Changes to a nanobody against a cyclophilin-like domain protein

The target is a cyclophilin-like domain-containing protein from Pseudomonadota.

Target sequence: MGQAIVIRFEGRAIAAALDDTPDARAFAALLPLTLTLEDYAATEKIADLPSKLPARDAATGHTPSVGDIAYYAPWGNLAIFHKPFRHSPGLVKLGRLTEEGDVARLAKPGSVRVEIAKAP

Starting nanobody, the first running best: QVQLVESGGGLVQPRGSLRLSCAASGFTIRIYGMSWYRQAPGKEREMVSTIRPKGGKTNYSDSVKGRFTISRDNAKNTVYLHMNSLKPEDTAVYYCNARNAEGEPWGQGTQVTVSS

Co-folded model of the target and the binder:
Amino acid sequence: MGQAIVIRFEGRAIAAALDDTPDARAFAALLPLTLTLEDYAATEKIADLPSKLPARDAATGHTPSVGDIAYYAPWGNLAIFHKPFRHSPGLVKLGRLTEEGDVARLAKPGSVRVEIAKAP
Amino acid sequence: QVQLVESGGGLVQPRGSLRLSCAASGFTIRIYGMSWYRQAPGKEREMVSTIRPKGGKTNYSDSVKGRFTISRDNAKNTVYLHMNSLKPEDTAVYYCNARNAEGEPWGQGTQVTVSS
């Protein structure tokens, strides 16, 4: 059972669920966070985290699906995918958005400021 | 189609310098982060350096900080690794990679050998 979280922006709340993994728990321990998400590669929104996650198994990598929340170990950034992408070494899945319609809200081009917190 | 070609390797004496190049074709590097990796005999491939597309923020492994400099030239679609103060431990095949580029562009790499 992973931690439920909320991503808030533009007066709305988007629900997400973290996986029950050491890296996801380490990410949850940083919350709450205010981040500016920026576009990368037209596939995802990214922001640096204030601390590195353990990510010792990053070499295994991950194949992102739409809605995935992940950590890219080489740069130390959070990534939220709005398009699928090929298998990526260094990428560690942390969780995903739980409502498919919410992905489109984050997919708009341009930077967006978000607050991420544990759900009550 | 999508291709990265590394060049500039060679045999060099300790404390010497080399400049590696990574030429991209089939895509523009402008919107991708670019990385250099290396693989020494009998070891796993390890990250050496990364450079972001916007702002050019760079990161280096601890083993090369202060000695290596990564740079990018978007107009030439090329990434460089300037290596100074080379040590025998830097001997490896060096590869570049483009994060999230279509395909999985790993070339043959370029051999760097630092004499002991």

Structures and outcomes alike are computed: each effect comes from a structure prediction model's view of the interface, and no experiment has confirmed it. Residues are numbered sequentially along each chain.

1. What happens when the starting nanobody takes G33L in CDR1, N59L in CDR2 and P105Q in CDR3? The binder's G33 makes a backbone hydrogen bond to the target's Y40. N59 only grazes the target's P74 and W75, and P105 has no lasting contact.

Prediction: this variant is expected to be a much weaker binder, and the starting nanobody stays the running best. The model gives no placement reliable enough to read new contacts from, so the cause stays open, and the three changes cannot be separated.

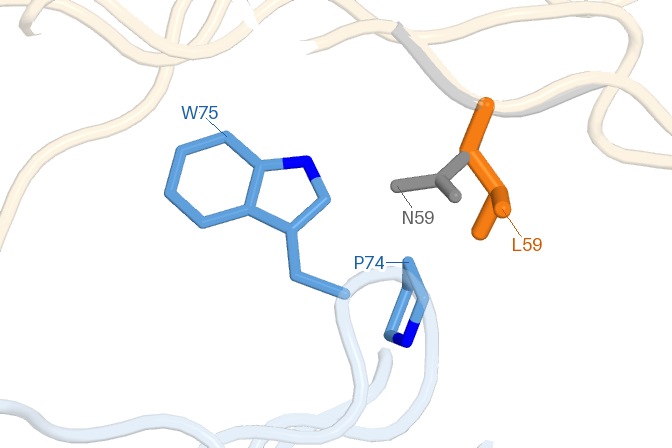
Close-up of N59L laid onto the earlier design's pose, with the old side chain gray, the new one orange and the target's P74 and W75 blue. In every panel, a dashed line is a polar contact in that particular model; the text goes by what most predictions agree on, which may be fewer bonds.

2. What do P53E in CDR2 and R99H and N100D in CDR3 do together? The binder's P53 packs against the target's Y40. R99 packs on Y40 and Y72, forms a salt bridge with E44 and hydrogen-bonds to Y40 through its backbone. N100 touches Y40 and F85 and hydrogen-bonds to E44.

Prediction: the changes are predicted to destabilize the complex severely, so the running best is kept. Again no trustworthy pose emerges. One possible factor is that N100D brings a negative charge to a spot beside the target's acidic E44, though the other two changes may matter as much.

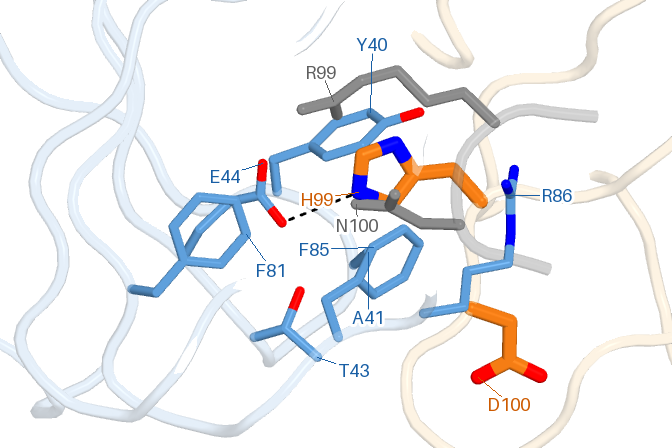
Close-up of R99H and N100D, with the target's Y40, A41, T43, E44, F81, F85 and R86.

3. Can greasy and aromatic side chains replace polar ones through Y32I, R99L and N100Y? In the running best, the binder's Y32 packs on the target's A41, while R99 and N100 both engage E44 as described above.

Prediction: binding is expected to be about the same, and the running best does not change. L99 keeps the backbone hydrogen bond and now packs on the target's Y40, Y72, W75 and F85, but the salt bridge is gone. Y100 makes a backbone hydrogen bond to R86, I32 hardly touches the target, and E104 loses its packing on R86. The wider apolar contact may roughly offset the lost charge pairing.

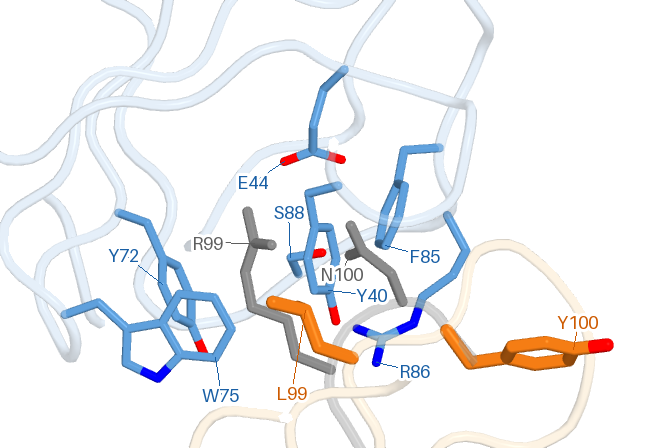
Close-up of R99L and N100Y, with the target's Y40, E44, Y72, W75, F85, R86 and S88.

4. What if position 99 becomes aromatic but keeps a polar group, through R99Y, alongside N100S and E104Q? The running best still has R99 and N100 at E44, and its E104 packs on the target's R86.

Prediction: the modelled interaction gets stronger, and this variant becomes the running best. Y99 hydrogen-bonds to E44 and packs on Y40, E44, Y72, W75, F85, S88 and L91. S100 makes a backbone hydrogen bond to R86, and Q104 has only slight contact there. Tyrosine's mix of aromatic ring and hydroxyl probably suits this mostly aromatic pocket with one acid, but the three changes arrive together.

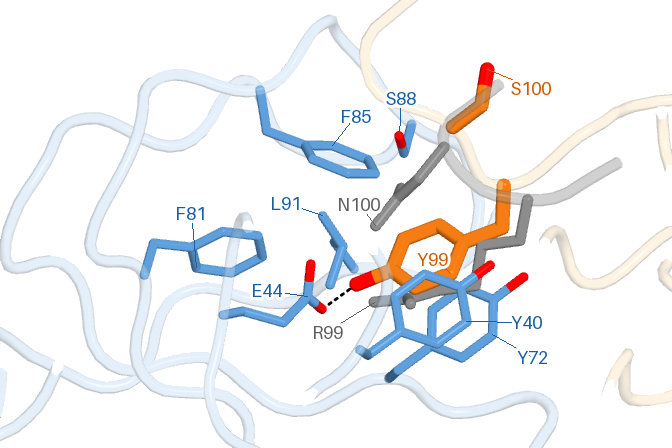
Close-up of R99Y and N100S, with the target's Y40, E44, Y72, F81, F85, S88 and L91.

5. How does the running best respond to I51N in CDR2 and G103F in CDR3? The binder's I51 makes only slight contact with the target's W75, while G103 gives a backbone hydrogen bond to R86.

Prediction: this variant is expected to be a weaker binder, and the running best stands. N51 touches W75 no more than I51 did. F103 loses the hydrogen bond and only brushes R86, and R52 no longer hydrogen-bonds to the backbone of W75. A large side chain may fit poorly where glycine sat, although I51N is not ruled out as a cause.

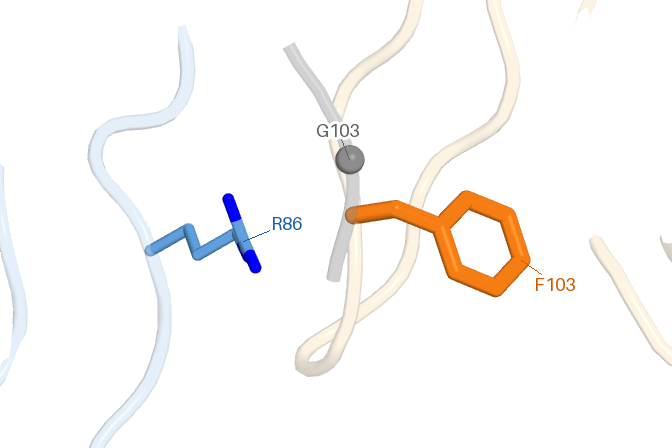
Close-up of G103F, with the target's R86.

6. What do S100L and A101P, neighbors in CDR3, do to the running best? The binder's S100 makes a backbone hydrogen bond to the target's R86, and A101 packs on F85.

Prediction: the pair is predicted to boost binding, and the variant is carried forward as the running best. L100 keeps its backbone hydrogen bond. P101 packs on T43 as well as F85 and pairs backbone to backbone with R86. Proline's larger apolar surface is a likely contributor, but neither change is tested alone.

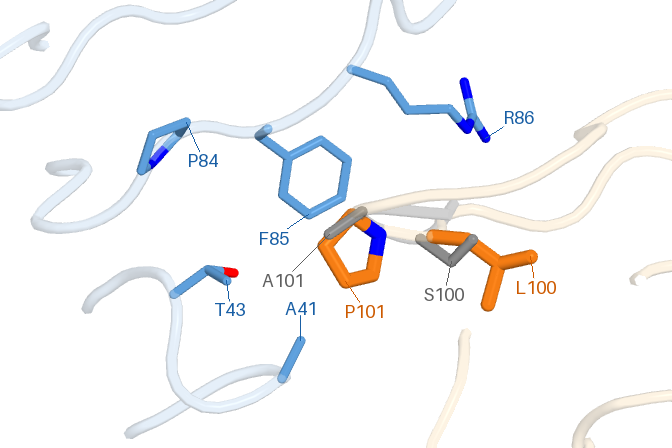
Close-up of A101P and S100L, with the target's A41, T43, P84, F85 and R86.

7. Would acidic side chains help, through G33E and G103E, with L100V added? In the running best, all three binder residues make backbone hydrogen bonds: G33 to the target's Y40, and L100 and G103 to R86.

Prediction: the changes are predicted to weaken binding, so they are dropped. E33 gains packing on Y40 and Y72 and hydrogen bonds to Y72 and W75, yet T50 and R52 lose their hydrogen bonds to W75. E103 packs on R86 but gives up its backbone bond, while V100 keeps its own. The new contacts seem to come at the expense of established ones nearby.

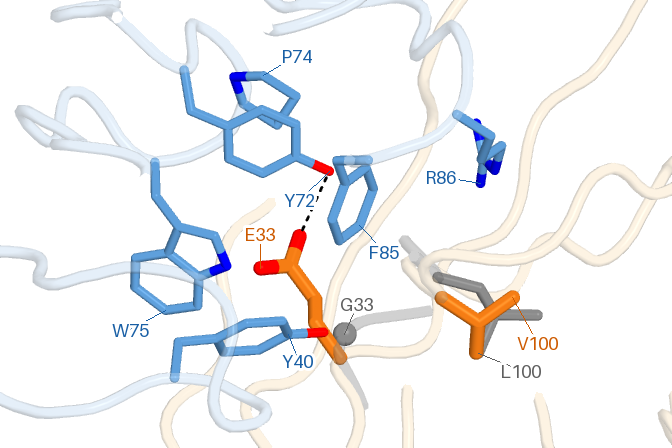
Close-up of G33E and L100V, with the target's Y40, Y72, P74, W75, F85 and R86.

8. What follows from N97I, E102Q and G103K, all in CDR3? The running best's N97 and E102 have only slight contact with the target's P89 and R86 respectively, and G103 hydrogen-bonds to R86 through its backbone.

Prediction: binding is predicted to diminish greatly, and the running best remains. K103 keeps the backbone bond and Q104 gains a hydrogen bond to R86, but I97 loses contact, and framework residues Y37 and M47 lose their packing on P89 and P74. Lysine adds both bulk and a positive charge near the target's positive R86, which may contribute; the changes are not separated.

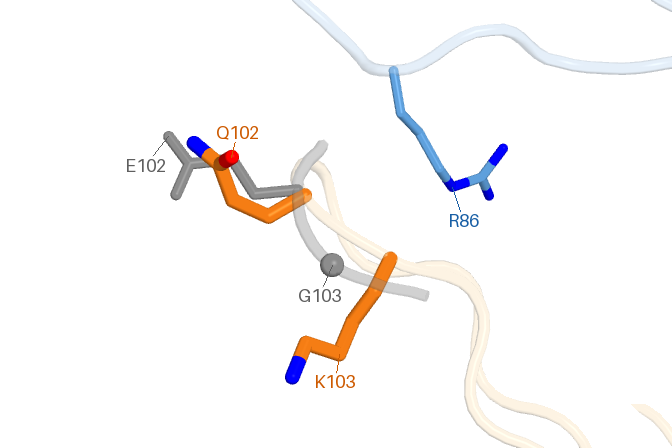
Close-up of G103K and E102Q, with the target's R86.

9. Does a single change at the edge of the interface, I31S in CDR1, matter? The binder's I31 does little more than graze the target's Y40.

Prediction: yes, the change is predicted to stabilize the complex, and the variant becomes the running best. S31 touches Y40 as lightly as I31 did, so the contacts do not explain the gain. A polar side chain may simply suit a position with so little contact better than a greasy one.

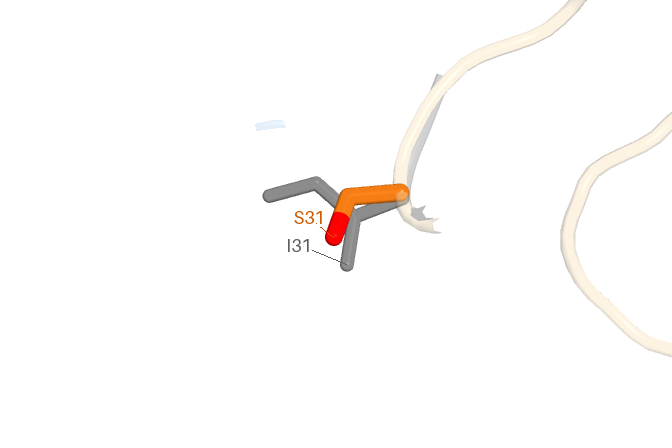
Close-up of I31S, where no target residue is close enough to be drawn.

10. Can an aromatic residue stand in for arginine, through R52Y alone? In CDR2 of the running best, R52 forms a salt bridge with the target's D48, packs on W75 and hydrogen-bonds to the backbone of W75.

Prediction: the modelled interaction gets much weaker, and R52 stays in the running best. Y52 packs on I46 and W75 and keeps the hydrogen bond to W75's backbone, but it has no charge to pair with D48. The binder's K57 picks up a salt bridge with D48, which evidently does not make up the difference. The missing charge at position 52 is the likely reason.

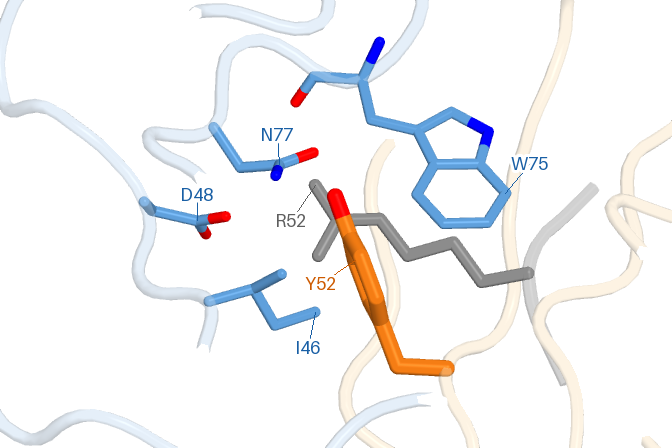
Close-up of R52Y, with the target's I46, D48, W75 and N77.

11. What is the effect of Y32L in CDR1 with N59E in CDR2? The running best's Y32 lightly touches the target's Y40 and A41, and its N59 hydrogen-bonds to the backbone of P74.

Prediction: this pair is expected to make a weaker binder, so the running best is unchanged. L32 retains only slight contact with Y40. E59 loses the hydrogen bond and merely skims the target's K52 and P74. That lost bond is a plausible cause, though Y32L may share it.

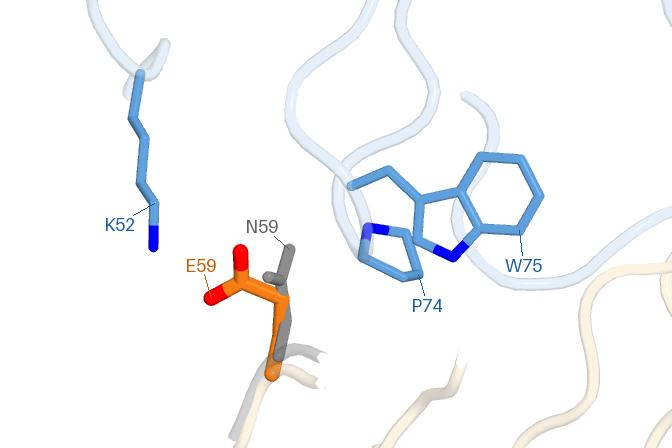
Close-up of N59E, with the target's K52, P74 and W75.

12. If tyrosine is replaced by leucine in the test at position 52, what does R52L do? The running best's R52 still has its salt bridge to the target's D48, its hydrogen bond to W75's backbone and its packing on W75.

Prediction: R52L is predicted to weaken binding severely, and the running best keeps its arginine. L52 still packs on W75 but loses both polar links. K57 again forms a salt bridge with D48, and Y99 gains a hydrogen bond to S88, while T50 loses its hydrogen bond to W75. Packing without a positive charge appears insufficient here.

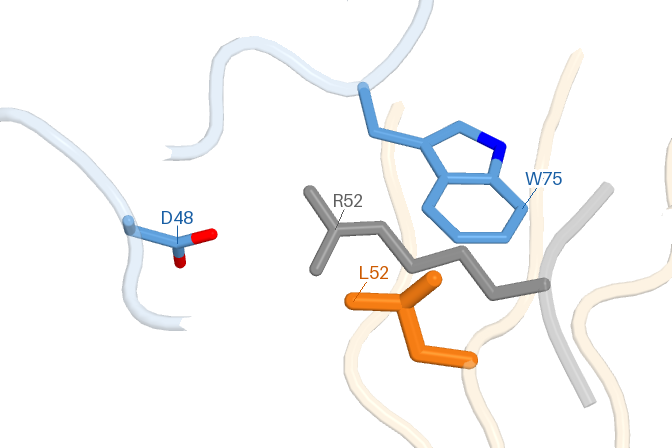
Close-up of R52L, with the target's D48 and W75.

13. What if arginine returns to position 99, through Y99R, with Y32F and L100Y? The running best's Y99 hydrogen-bonds to the target's E44 and packs across Y40, Y72, W75, F85, S88 and L91. Y32 and L100 make only slight contacts.

Prediction: no real difference in binding is expected, and the running best is retained. R99 regains the salt bridge with E44 and hydrogen-bonds to S88, but no longer packs on W75 or L91. F32 packs on A41, Y100 makes a backbone hydrogen bond to R86, and N59 loses its bond to P74. Charge pairing may balance the lost aromatic packing.

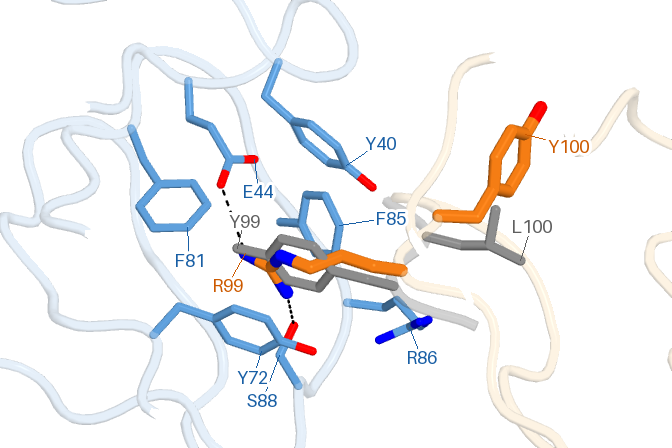
Close-up of Y99R and L100Y, with the target's Y40, E44, Y72, F81, F85, R86 and S88.

14. How do G33M, N59Q and Y99V fare together? In the running best, G33 makes a backbone hydrogen bond to the target's Y40, N59 bonds to the backbone of P74, and Y99 fills the aromatic pocket and reaches E44.

Prediction: the complex is predicted to be strongly destabilized, and the running best holds. No dependable pose is available. Valine has neither the ring nor the hydroxyl of Y99, so that change is a reasonable suspect, but the other two cannot be cleared.

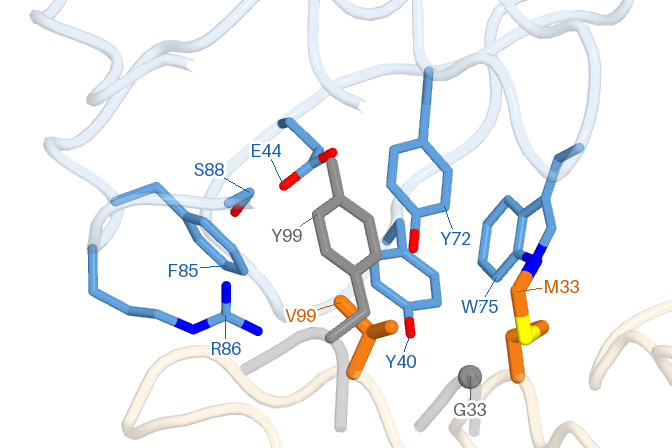
Close-up of Y99V and G33M, with the target's Y40, E44, Y72, W75, F85, R86 and S88.

15. What do three polar or charged side chains bring, through S31D, L100N and Q104E? The running best's S31 lightly touches the target's Y40, L100 has slight contact with F85 and R86, and Q104 has no steady contact.

Prediction: the variant is expected to be a stronger binder and becomes the running best. N100 hydrogen-bonds to R86 through both backbone and side chain. D31 and E104 make only light contacts, with Y40 and R86. The polar reach of N100 is a likely help, but its share cannot be separated from the others.

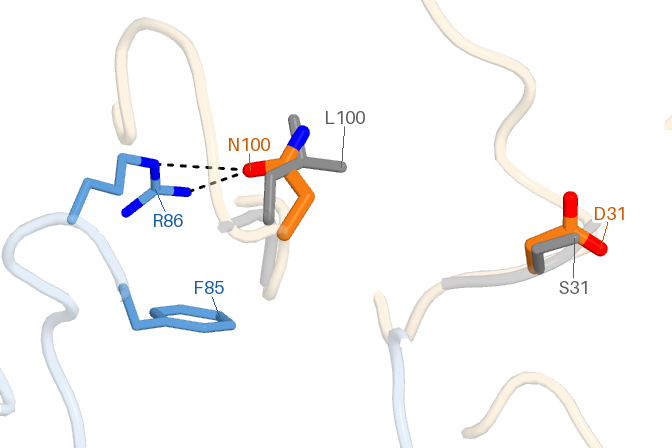
Close-up of L100N and S31D, with the target's F85 and R86.

16. Does a new acid near the target's R86 help, through P105D, with G33I and N100H? The running best's P105 packs on R86, N100 hydrogen-bonds to it twice, and G33 makes its backbone bond to Y40.

Prediction: binding is expected to stay level, so the running best is not replaced. D105 forms a salt bridge with R86 and a hydrogen bond to H87, and I33 adds packing on Y40 and Y72. Against this, H100 keeps only the backbone bond, and T50 loses its hydrogen bond to W75. Gains and losses may cancel.

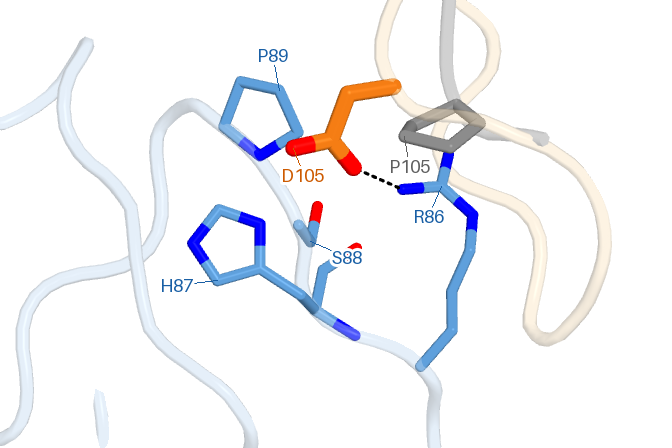
Close-up of P105D, with the target's R86, H87, S88 and P89.

The overall best is the variant from paragraph 15, predicted to bind far more strongly than the starting nanobody. It differs from the start by I31D, R99Y and A101P; positions 100 and 104 end where they began, as N and E.

Final nanobody: QVQLVESGGGLVQPRGSLRLSCAASGFTIRDYGMSWYRQAPGKEREMVSTIRPKGGKTNYSDSVKGRFTISRDNAKNTVYLHMNSLKPEDTAVYYCNAYNPEGEPWGQGTQVTVSS

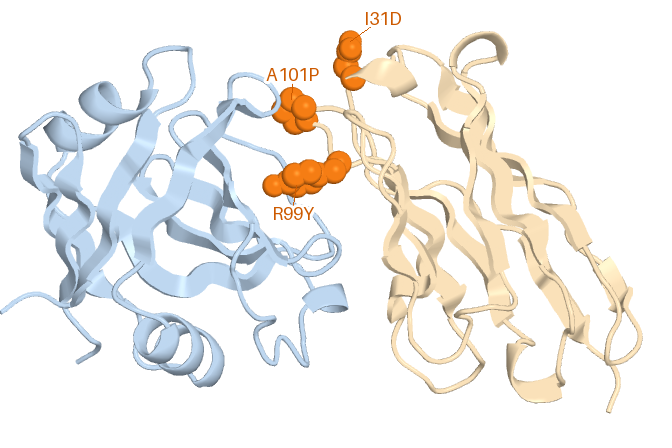
The whole final complex, with the target pale blue, the binder pale orange and the side chains that differ from the start as orange spheres.

What does this target want from a binder? The predictions favor a positive, arginine-like side chain at position 52, facing the target's D48 and W75. This is the clearest lesson, since tyrosine and leucine each fail there alone. At position 99 they favor tyrosine, which packs among Y40, Y72, W75 and F85 while bonding to E44. Arginine and leucine appear tolerable there in combinations, whereas valine and histidine appear only in variants that do badly. At position 31, a polar residue is favored over isoleucine, with serine tested alone and aspartate only in company. Proline at 101 is favored beside T43 and F85, and a small polar asparagine at 100 can reach R86, though both come from combined changes. Position 59 is best left as asparagine, and 103 as glycine, because every variant altering either does worse, never in isolation. Also to be avoided are an acid at position 100, near E44, and trading arginine at 52 for greasy or aromatic packing alone. New contacts are not enough in themselves: several variants gain them and are still predicted to bind no better.